# Mutating an antibody Fv against a PadR-family regulator

The target was a transcription regulator PadR C-terminal domain-containing protein from Actinomycetes, possibly just one domain of it: MKPDDLRRHLDEEARFFAEAAARYEEYPKAKDRGEFGDSPQTRSMRIAIEAGVRLYRTLAEWAEWAKTVPPNSSATTDS

The starting binder was this antibody Fv: VH: QVQLQQSDAELVKPGASVKISCKASGYNFEIFQTHWAKQKPEQGLEWIGYIFPLLDLIKYNEKFKGKATLTADKSSSTAYMQLNSLTSEDSAVYFCKRDDQGHWGQGTTLTVSS VL: DIQMTQSPASLSVSVGETVTITCRASENIDKYLAWYQQKQGKSPQLLVYAANKLADGVPSRFSGSGSGTQYSLKINSLQSEDFGSYYCQHYLSDSYTFGGGTRLEIK

Co-folded model of the target and the binder:
Amino acid sequence: MKPDDLRRHLDEEARFFAEAAARYEEYPKAKDRGEFGDSPQTRSMRIAIEAGVRLYRTLAEWAEWAKTVPPNSSATTDS
Amino acid sequence: QVQLQQSDAELVKPGASVKISCKASGYNFEIFQTHWAKQKPEQGLEWIGYIFPLLDLIKYNEKFKGKATLTADKSSSTAYMQLNSLTSEDSAVYFCKRDDQGHWGQGTTLTVSS
Amino acid sequence: DIQMTQSPASLSVSVGETVTITCRASENIDKYLAWYQQKQGKSPQLLVYAANKLADGVPSRFSGSGSGTQYSLKINSLQSEDFGSYYCQHYLSDSYTFGGGTRLEIK
């Protein structure tokens, strides 16, 4: 894979994961605002979807970090 | 204004298929389950199933597996229910509803002439 | 799946009377129960949720009660607009079963 192809792929992945996190986050927000009926299902779904929010957010952060790694050099310590 | 607008009444022959639509407006369709129910004349309501677009999750009442197929189009905020291999037992009013407190579509009457 | 047994199937009463409709679940549904009213030719409308909480705009002559497997809808001092069909529905699990319904008719 050429370096420009990897960077383009990581740009696409970062955007995809960030957009997924944002879409999933709308459910916890609506639940916390009381927009759904309260039930064991909506409580469990709130927890499960929160896990998805945090997972996609982490993947987006990983992809952003990966874009900063030079293709042909060691990672440097930055301040 | 939250609204669920269903497609018009259908008159179909036995053995055919039909697809009923439920167009949502005034809310974020993707994060709500859309449920479907059947009501035959002078009979009670039967829960058919739901579709949850956010997770692409579909649940069916076992009685309706193979009879009903639920789909959704996120871009048009529309849920669909297809009914296959129609018989006179499928003649009913079909409702969609949001998974909250009290938002129902107006109902779609299906008549299967034998 | 959880089965819902609703009784009576029909009831003939006069305006001003008090009515109780019951719904029994095949297992504990922990107050995750709704009551709906349906006028002929119309969509159902929510009356009660969480077994005993009145939906917005519902007259106080309606009340819900119950716990575990036994639930009731009570209508005090019936009005002419209260005639129609009534349904319970559980929402504890992914089956969302309705009761068989009660048709409330004028005597």

The site comprised a target helix carrying R23, Y24, E26 and Y27, a loop from G34 to S39, and a helical stretch from P40 to I49. Heavy-chain CDR-H1 and CDR-H2 covered the hydrophobic side chains, while the light chain sat around target S39, P40 and R43. Numbering is sequential along each chain. All structures and binding effects here were computed, and only experiments could confirm them. Each trial was compared with the parent, the best design at that point.

## Trial 1: Heavy-chain L55→P

Heavy-chain L55, in CDR-H2, rested against target Y24 and I49. In the prediction, L55→P seemed to diminish affinity. Proline made no lasting contact, and heavy-chain F52 lost target I49 too. The compact ring probably lacked leucine's reach.

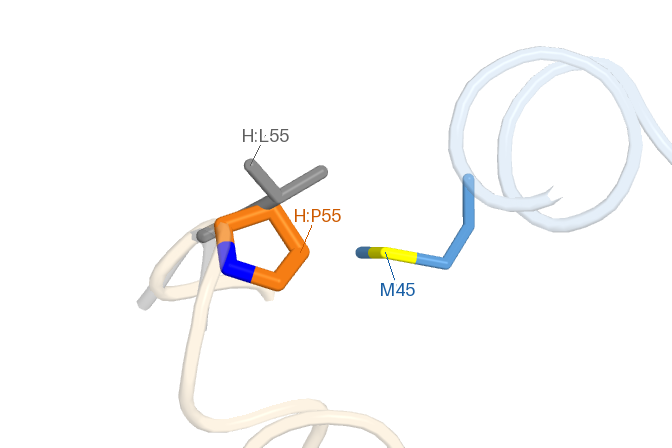
Heavy-chain L55→P, with the old binder laid onto the new pose, showing the old side chain in gray, the new in orange and target M45 in blue. The close-ups each come from a single predicted structure, whose polar contacts are dashed; the text counts only contacts that most of the models share.

## Trial 2: Heavy-chain L55→D

The same leucine, beside target Y24 and I49, became aspartate. Taken on its own, L55→D appeared to disfavor predicted binding. The pose shifted, placing the aspartate against target M45 and rearranging the CDR-H1 contacts, and heavy-chain F52 again lost target I49. Both replacements suggested that this patch needed a sizeable nonpolar side chain.

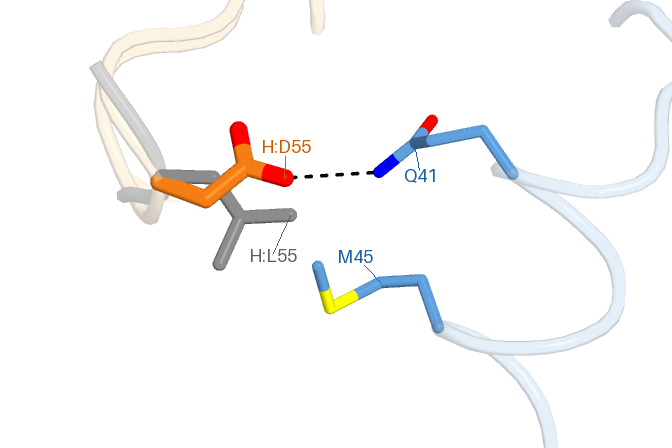
Heavy-chain L55→D with target Q41 and M45, the old binder overlaid on the new pose.

## Trial 3: Heavy-chain F52→V

Heavy-chain F52, also in CDR-H2, spanned target Y27, M45 and I49. With F52→V, the binder was predicted to hold the target far less avidly. Valine kept only M45, the pose moved, and heavy-chain L55 came off target I49. Hydrophobicity apparently could not substitute for the ring's breadth.

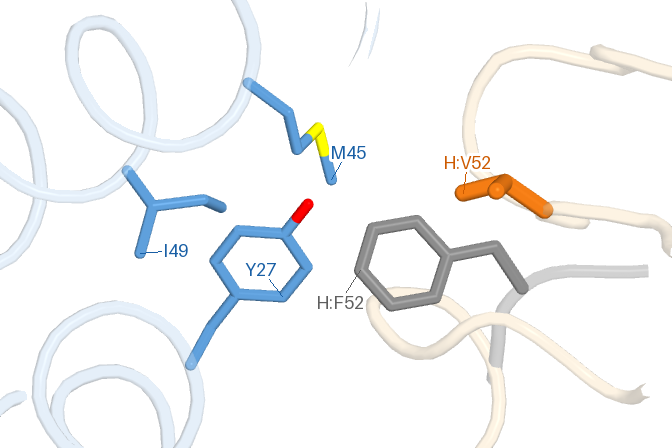
Heavy-chain F52→V with target Y27, M45 and I49.

## Trial 4: Heavy-chain F52→S

Serine next replaced the ring that bridged target Y27, M45 and I49. The modelled interaction between the target and the F52→S variant suffered. Serine found no stable partner, and in the shifted pose heavy-chain E30 lost target R23 and light-chain L92 lost target P40. Missing hydrophobic surface was the likely cause, though the contacts did not explain why serine cost less than valine.

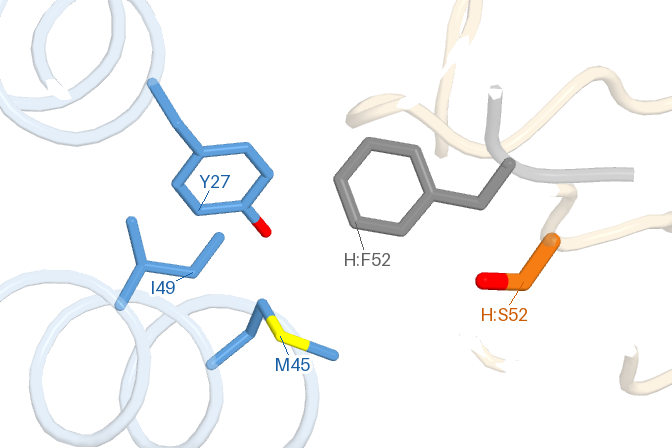
Heavy-chain F52→S with target Y27, M45 and I49.

## Trial 5: Heavy-chain E30→D

Heavy-chain E30, in CDR-H1, formed a salt bridge with target R23. E30→D seemed to leave computed affinity intact, and the parent was retained. The shorter acid no longer held R23, so that ion pair probably contributed little, as is common when water competes for the charges.

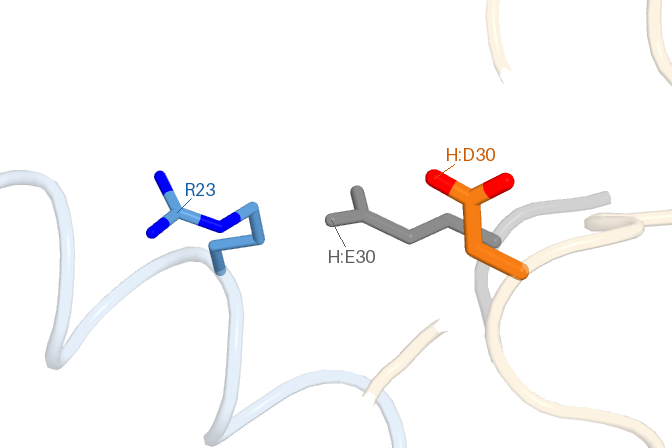
Heavy-chain E30→D with target R23.

## Trial 6: Heavy-chain I31→L

Heavy-chain I31, in CDR-H1, nestled against target E26, Y27 and F36. By itself, I31→L appeared to disfavor binding in the model. Leucine kept E26 and Y27 but missed F36, while heavy-chain L54 picked up target Y27. Since the two side chains are isomers, shape presumably made the difference.

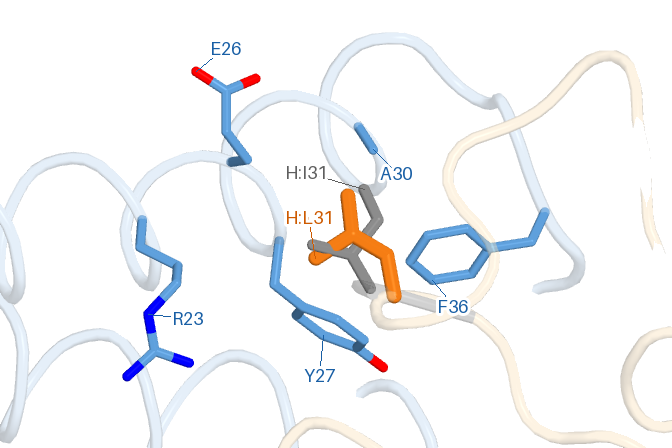
Heavy-chain I31→L with target R23, E26, Y27, A30 and F36.

## Trial 7: Light-chain D94→S

Light-chain D94, in CDR-L3, only grazed target Q41. With D94→S, the binder was expected to bind much as before, and the mutation was not kept. Serine was equally peripheral, although heavy-chain E30 gained packing against target R23. The charge at light-chain 94 seemed dispensable in this parent.

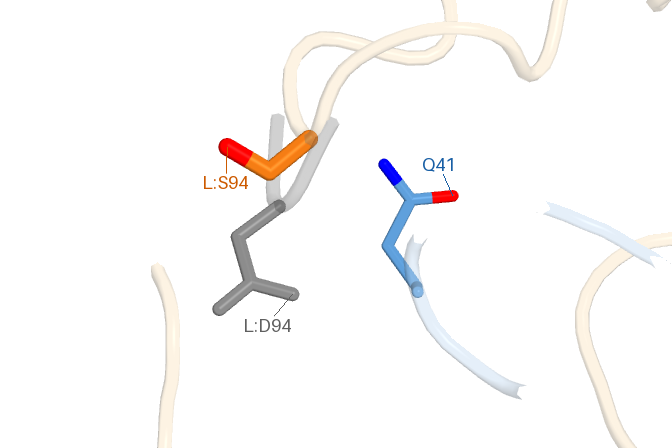
Light-chain D94→S with target Q41.

## Trial 8: Heavy-chain L54→F

Heavy-chain L54, in CDR-H2, leaned on target Y24. The predicted interaction with the L54→F variant suffered badly. Phenylalanine reached target A48 and I49 as well as Y24, and the shifted pose gave CDR-H1 new hydrogen bonds. However, heavy-chain F52 lost target Y27, heavy-chain L55 lost target I49, and the salt bridge to target R23 broke. The larger ring probably won its contacts by displacing its neighbours.

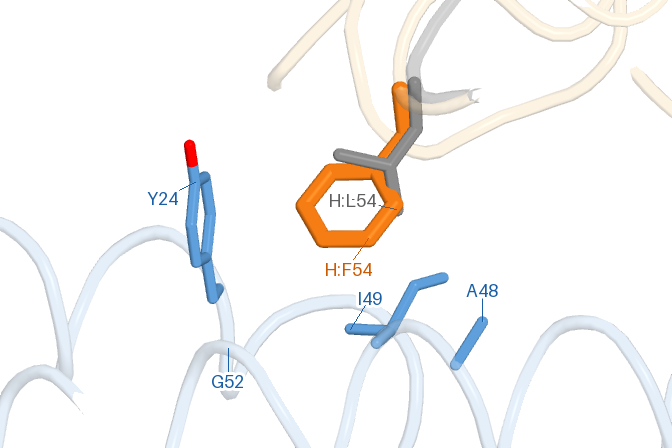
Heavy-chain L54→F with target Y24, A48, I49 and G52, the old binder overlaid on the new pose.

## Trial 9: Heavy-chain I31→V

Valine removed one carbon from the isoleucine that touched target E26, Y27 and F36. I31→V seemed to diminish predicted affinity. Like leucine, valine held E26 and Y27 but lost F36, suggesting that this pose needed both isoleucine's branching and its length.

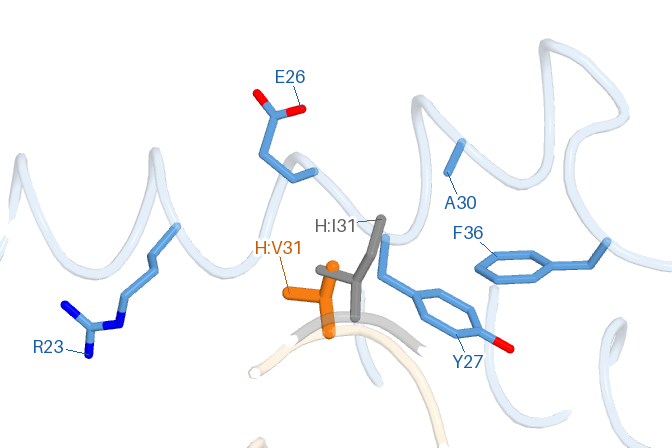
Heavy-chain I31→V with target R23, E26, Y27, A30 and F36.

## Trial 10: Light-chain Y91→M

Light-chain Y91, in CDR-L3, lay against target S39. Taken alone, Y91→M appeared to disfavor computed binding strongly. The complex could not be placed reliably, so there were no trustworthy contacts to explain the loss.

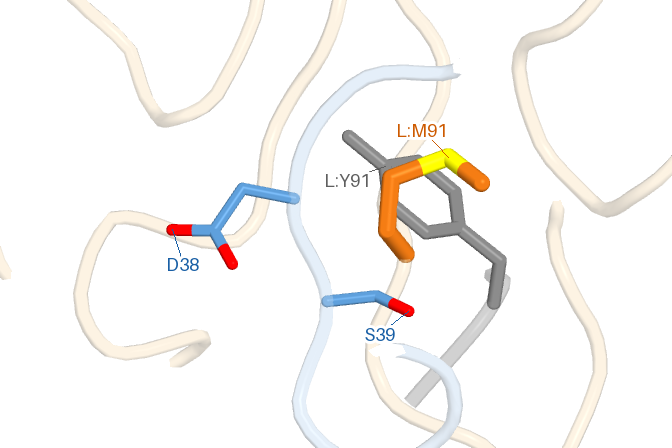
Light-chain Y91→M with target D38 and S39.

## Trial 11: Light-chain Y91→S

The same tyrosine, against target S39, became serine. With Y91→S, the binder was predicted to bind more avidly, and this variant became the parent. Serine kept S39 and added a hydrogen bond to the backbone of target D38. A small polar side chain probably suited this loop better than a bulky ring.

The pose also shifted. The heavy-chain N28 backbone bonded to target E26, heavy-chain I31 traded target E26 for Y24, and heavy-chain F32 took up E26. The salt bridge to target R23 and the contact between heavy-chain F52 and target Y27 disappeared.

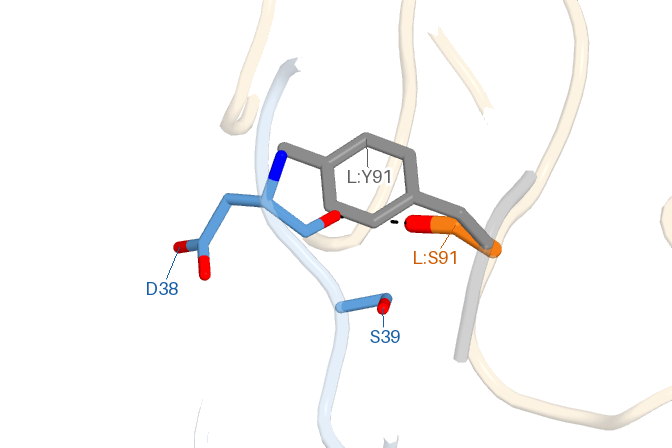
Light-chain Y91→S with target D38 and S39, the old binder overlaid on the new pose.

## Trial 12: Light-chain D94→T

In the new parent, light-chain D94 still just brushed target Q41. The computed interaction with the D94→T variant suffered severely. Threonine scarcely met Q41 either, but the heavy-chain contacts reverted to their starting pattern. Its branched side chain may have altered CDR-L3 and thereby the pose. The earlier serine was tested in a different parent, so branching remained only a guess.

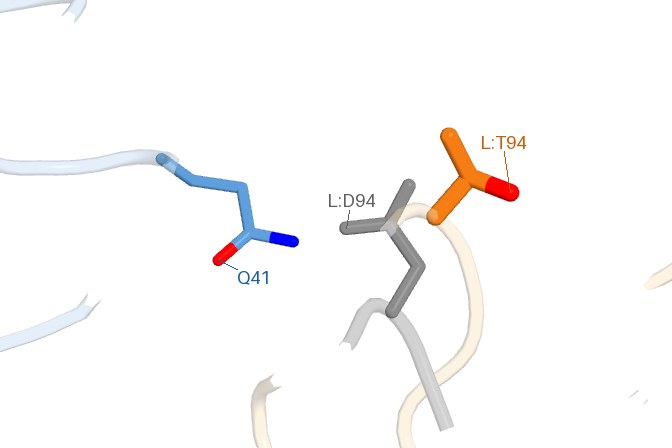
Light-chain D94→T with target Q41.

## Trial 13: Light-chain S91→I

Light-chain S91 touched target S39 and bonded to the D38 backbone. S91→I seemed to diminish modelled affinity sharply. Isoleucine retained S39 but had no hydroxyl for the hydrogen bond. Together with tyrosine and methionine, it pointed to a preference for a small polar residue here.

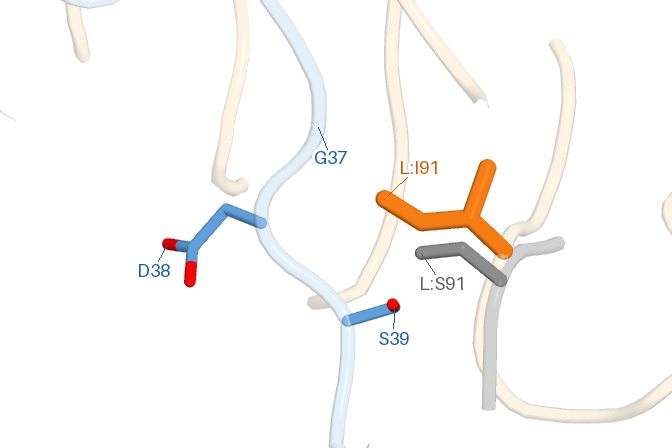
Light-chain S91→I with target G37, D38 and S39.

## Trial 14: Heavy-chain D99→E

Heavy-chain D99, in CDR-H3, sat against target F36. On its own, D99→E appeared to favor predicted binding, and it joined light-chain S91 in the parent. Glutamate still met F36, and light-chain Y32 regained the hydrogen bond to target R43 that it had at the start. The extra methylene may have improved the fit against F36, but the contacts did not settle the cause.

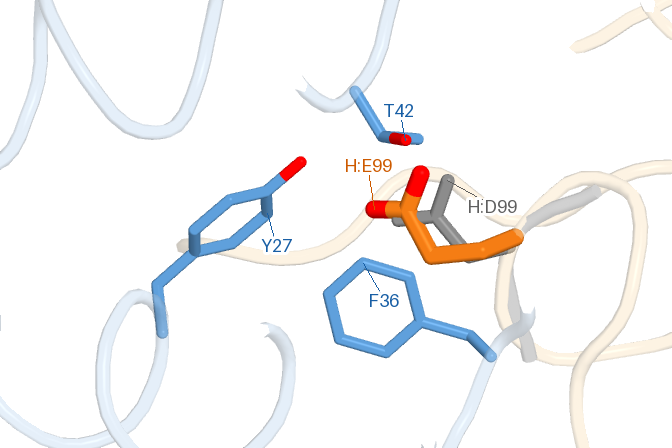
Heavy-chain D99→E with target Y27, F36 and T42.

## Trial 15: Heavy-chain N28→Y

Heavy-chain N28, in CDR-H1, bonded to target E26 through its own backbone. The predicted interaction was essentially unaffected by N28→Y, which was not carried forward. Tyrosine preserved that bond and added packing against target R23 and Y24. Hydrogen bonds from heavy-chain Y50 to target Q41 and from light-chain Y32 to target R43 vanished, perhaps offsetting any gain.

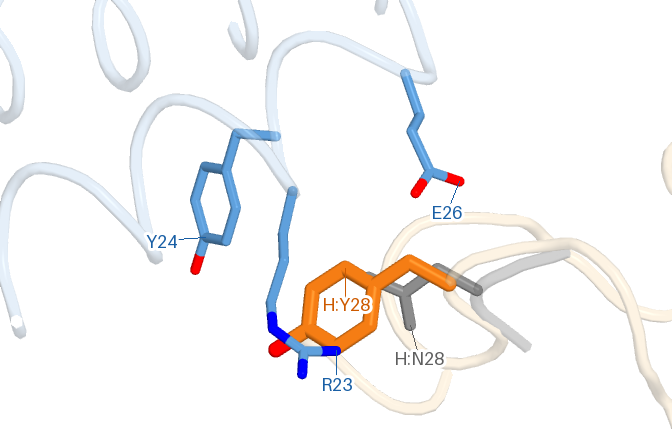
Heavy-chain N28→Y with target R23, Y24 and E26.

## Trial 16: Light-chain Y96→S

Light-chain Y96, in CDR-L3, made a hydrogen bond with target Q41. Y96→S seemed to leave predicted affinity intact, and the parent stayed. Serine made no persistent contact, and light-chain Y32 lost its bond to target R43. Neither hydrogen bond appeared essential.

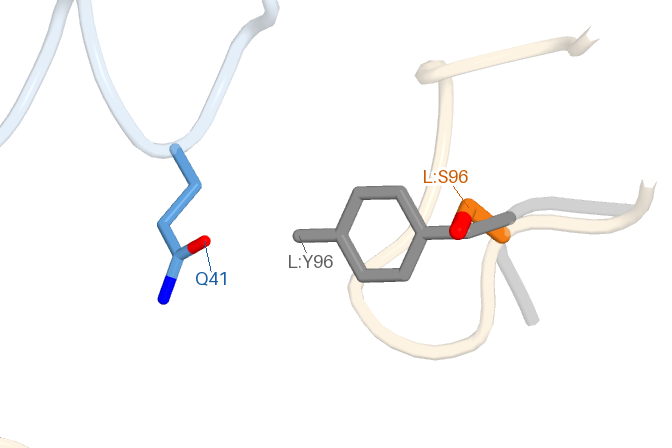
Light-chain Y96→S with target Q41.

## Trial 17: Heavy-chain F32→H

Heavy-chain F32, in CDR-H1, lay among target E26, Y27, A30 and F36. In isolation, F32→H appeared to disfavor modelled binding. Histidine kept F36 and hydrogen-bonded to target E35, but left the helix. As the pose moved, the salt bridge to target R23 returned, while heavy-chain N28 and Y50 lost their hydrogen bonds and heavy-chain I31 left target Y24. The new polar contacts probably could not repay the lost nonpolar packing.

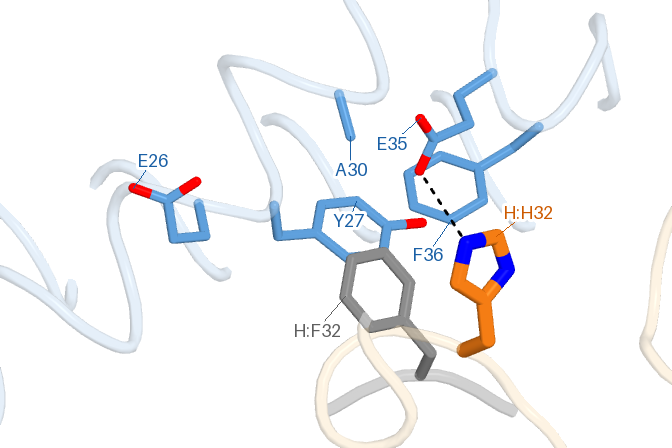
Heavy-chain F32→H with target E26, Y27, A30, E35 and F36.

## The final design and what the target favored

The best design carried light-chain Y91→S + heavy-chain D99→E: VH: QVQLQQSDAELVKPGASVKISCKASGYNFEIFQTHWAKQKPEQGLEWIGYIFPLLDLIKYNEKFKGKATLTADKSSSTAYMQLNSLTSEDSAVYFCKREDQGHWGQGTTLTVSS VL: DIQMTQSPASLSVSVGETVTITCRASENIDKYLAWYQQKQGKSPQLLVYAANKLADGVPSRFSGSGSGTQYSLKINSLQSEDFGSYYCQHSLSDSYTFGGGTRLEIK

It was predicted to bind better than the start, with moderate confidence in its interface.

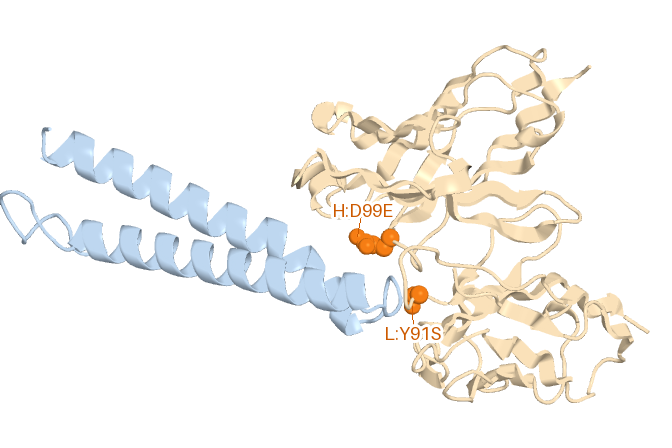
The final complex, with the target pale blue, the binder pale orange and the side chains of light-chain Y91→S + heavy-chain D99→E as orange spheres.

The predictions favored close polar contacts along the target loop. Light-chain 91 did best as serine, bonded to the target D38 backbone, and heavy-chain 99 as glutamate, against target F36. Nearby, heavy-chain R98 paired with target E35, heavy-chain D100 and Q101 bonded to target S39 and D38, and light-chain Y32 and Y49 lay along the loop, although none of these was varied.

Against the helices, the predictions favored hydrophobic side chains of particular shapes: isoleucine at heavy-chain 31, phenylalanine at 32 and 52, and leucine at 54 and 55. All but 32 were tested only in the starting design. Heavy-chain 28 and 30 and light-chain 96 tolerated the replacements tried.

The changes to avoid were shrinking or reshaping those hydrophobic residues, making them polar, enlarging heavy-chain 54, and placing bulk at light-chain 91 or threonine at light-chain 94. Extra contacts alone did not ensure better predicted binding, particularly when they disturbed the packing around them.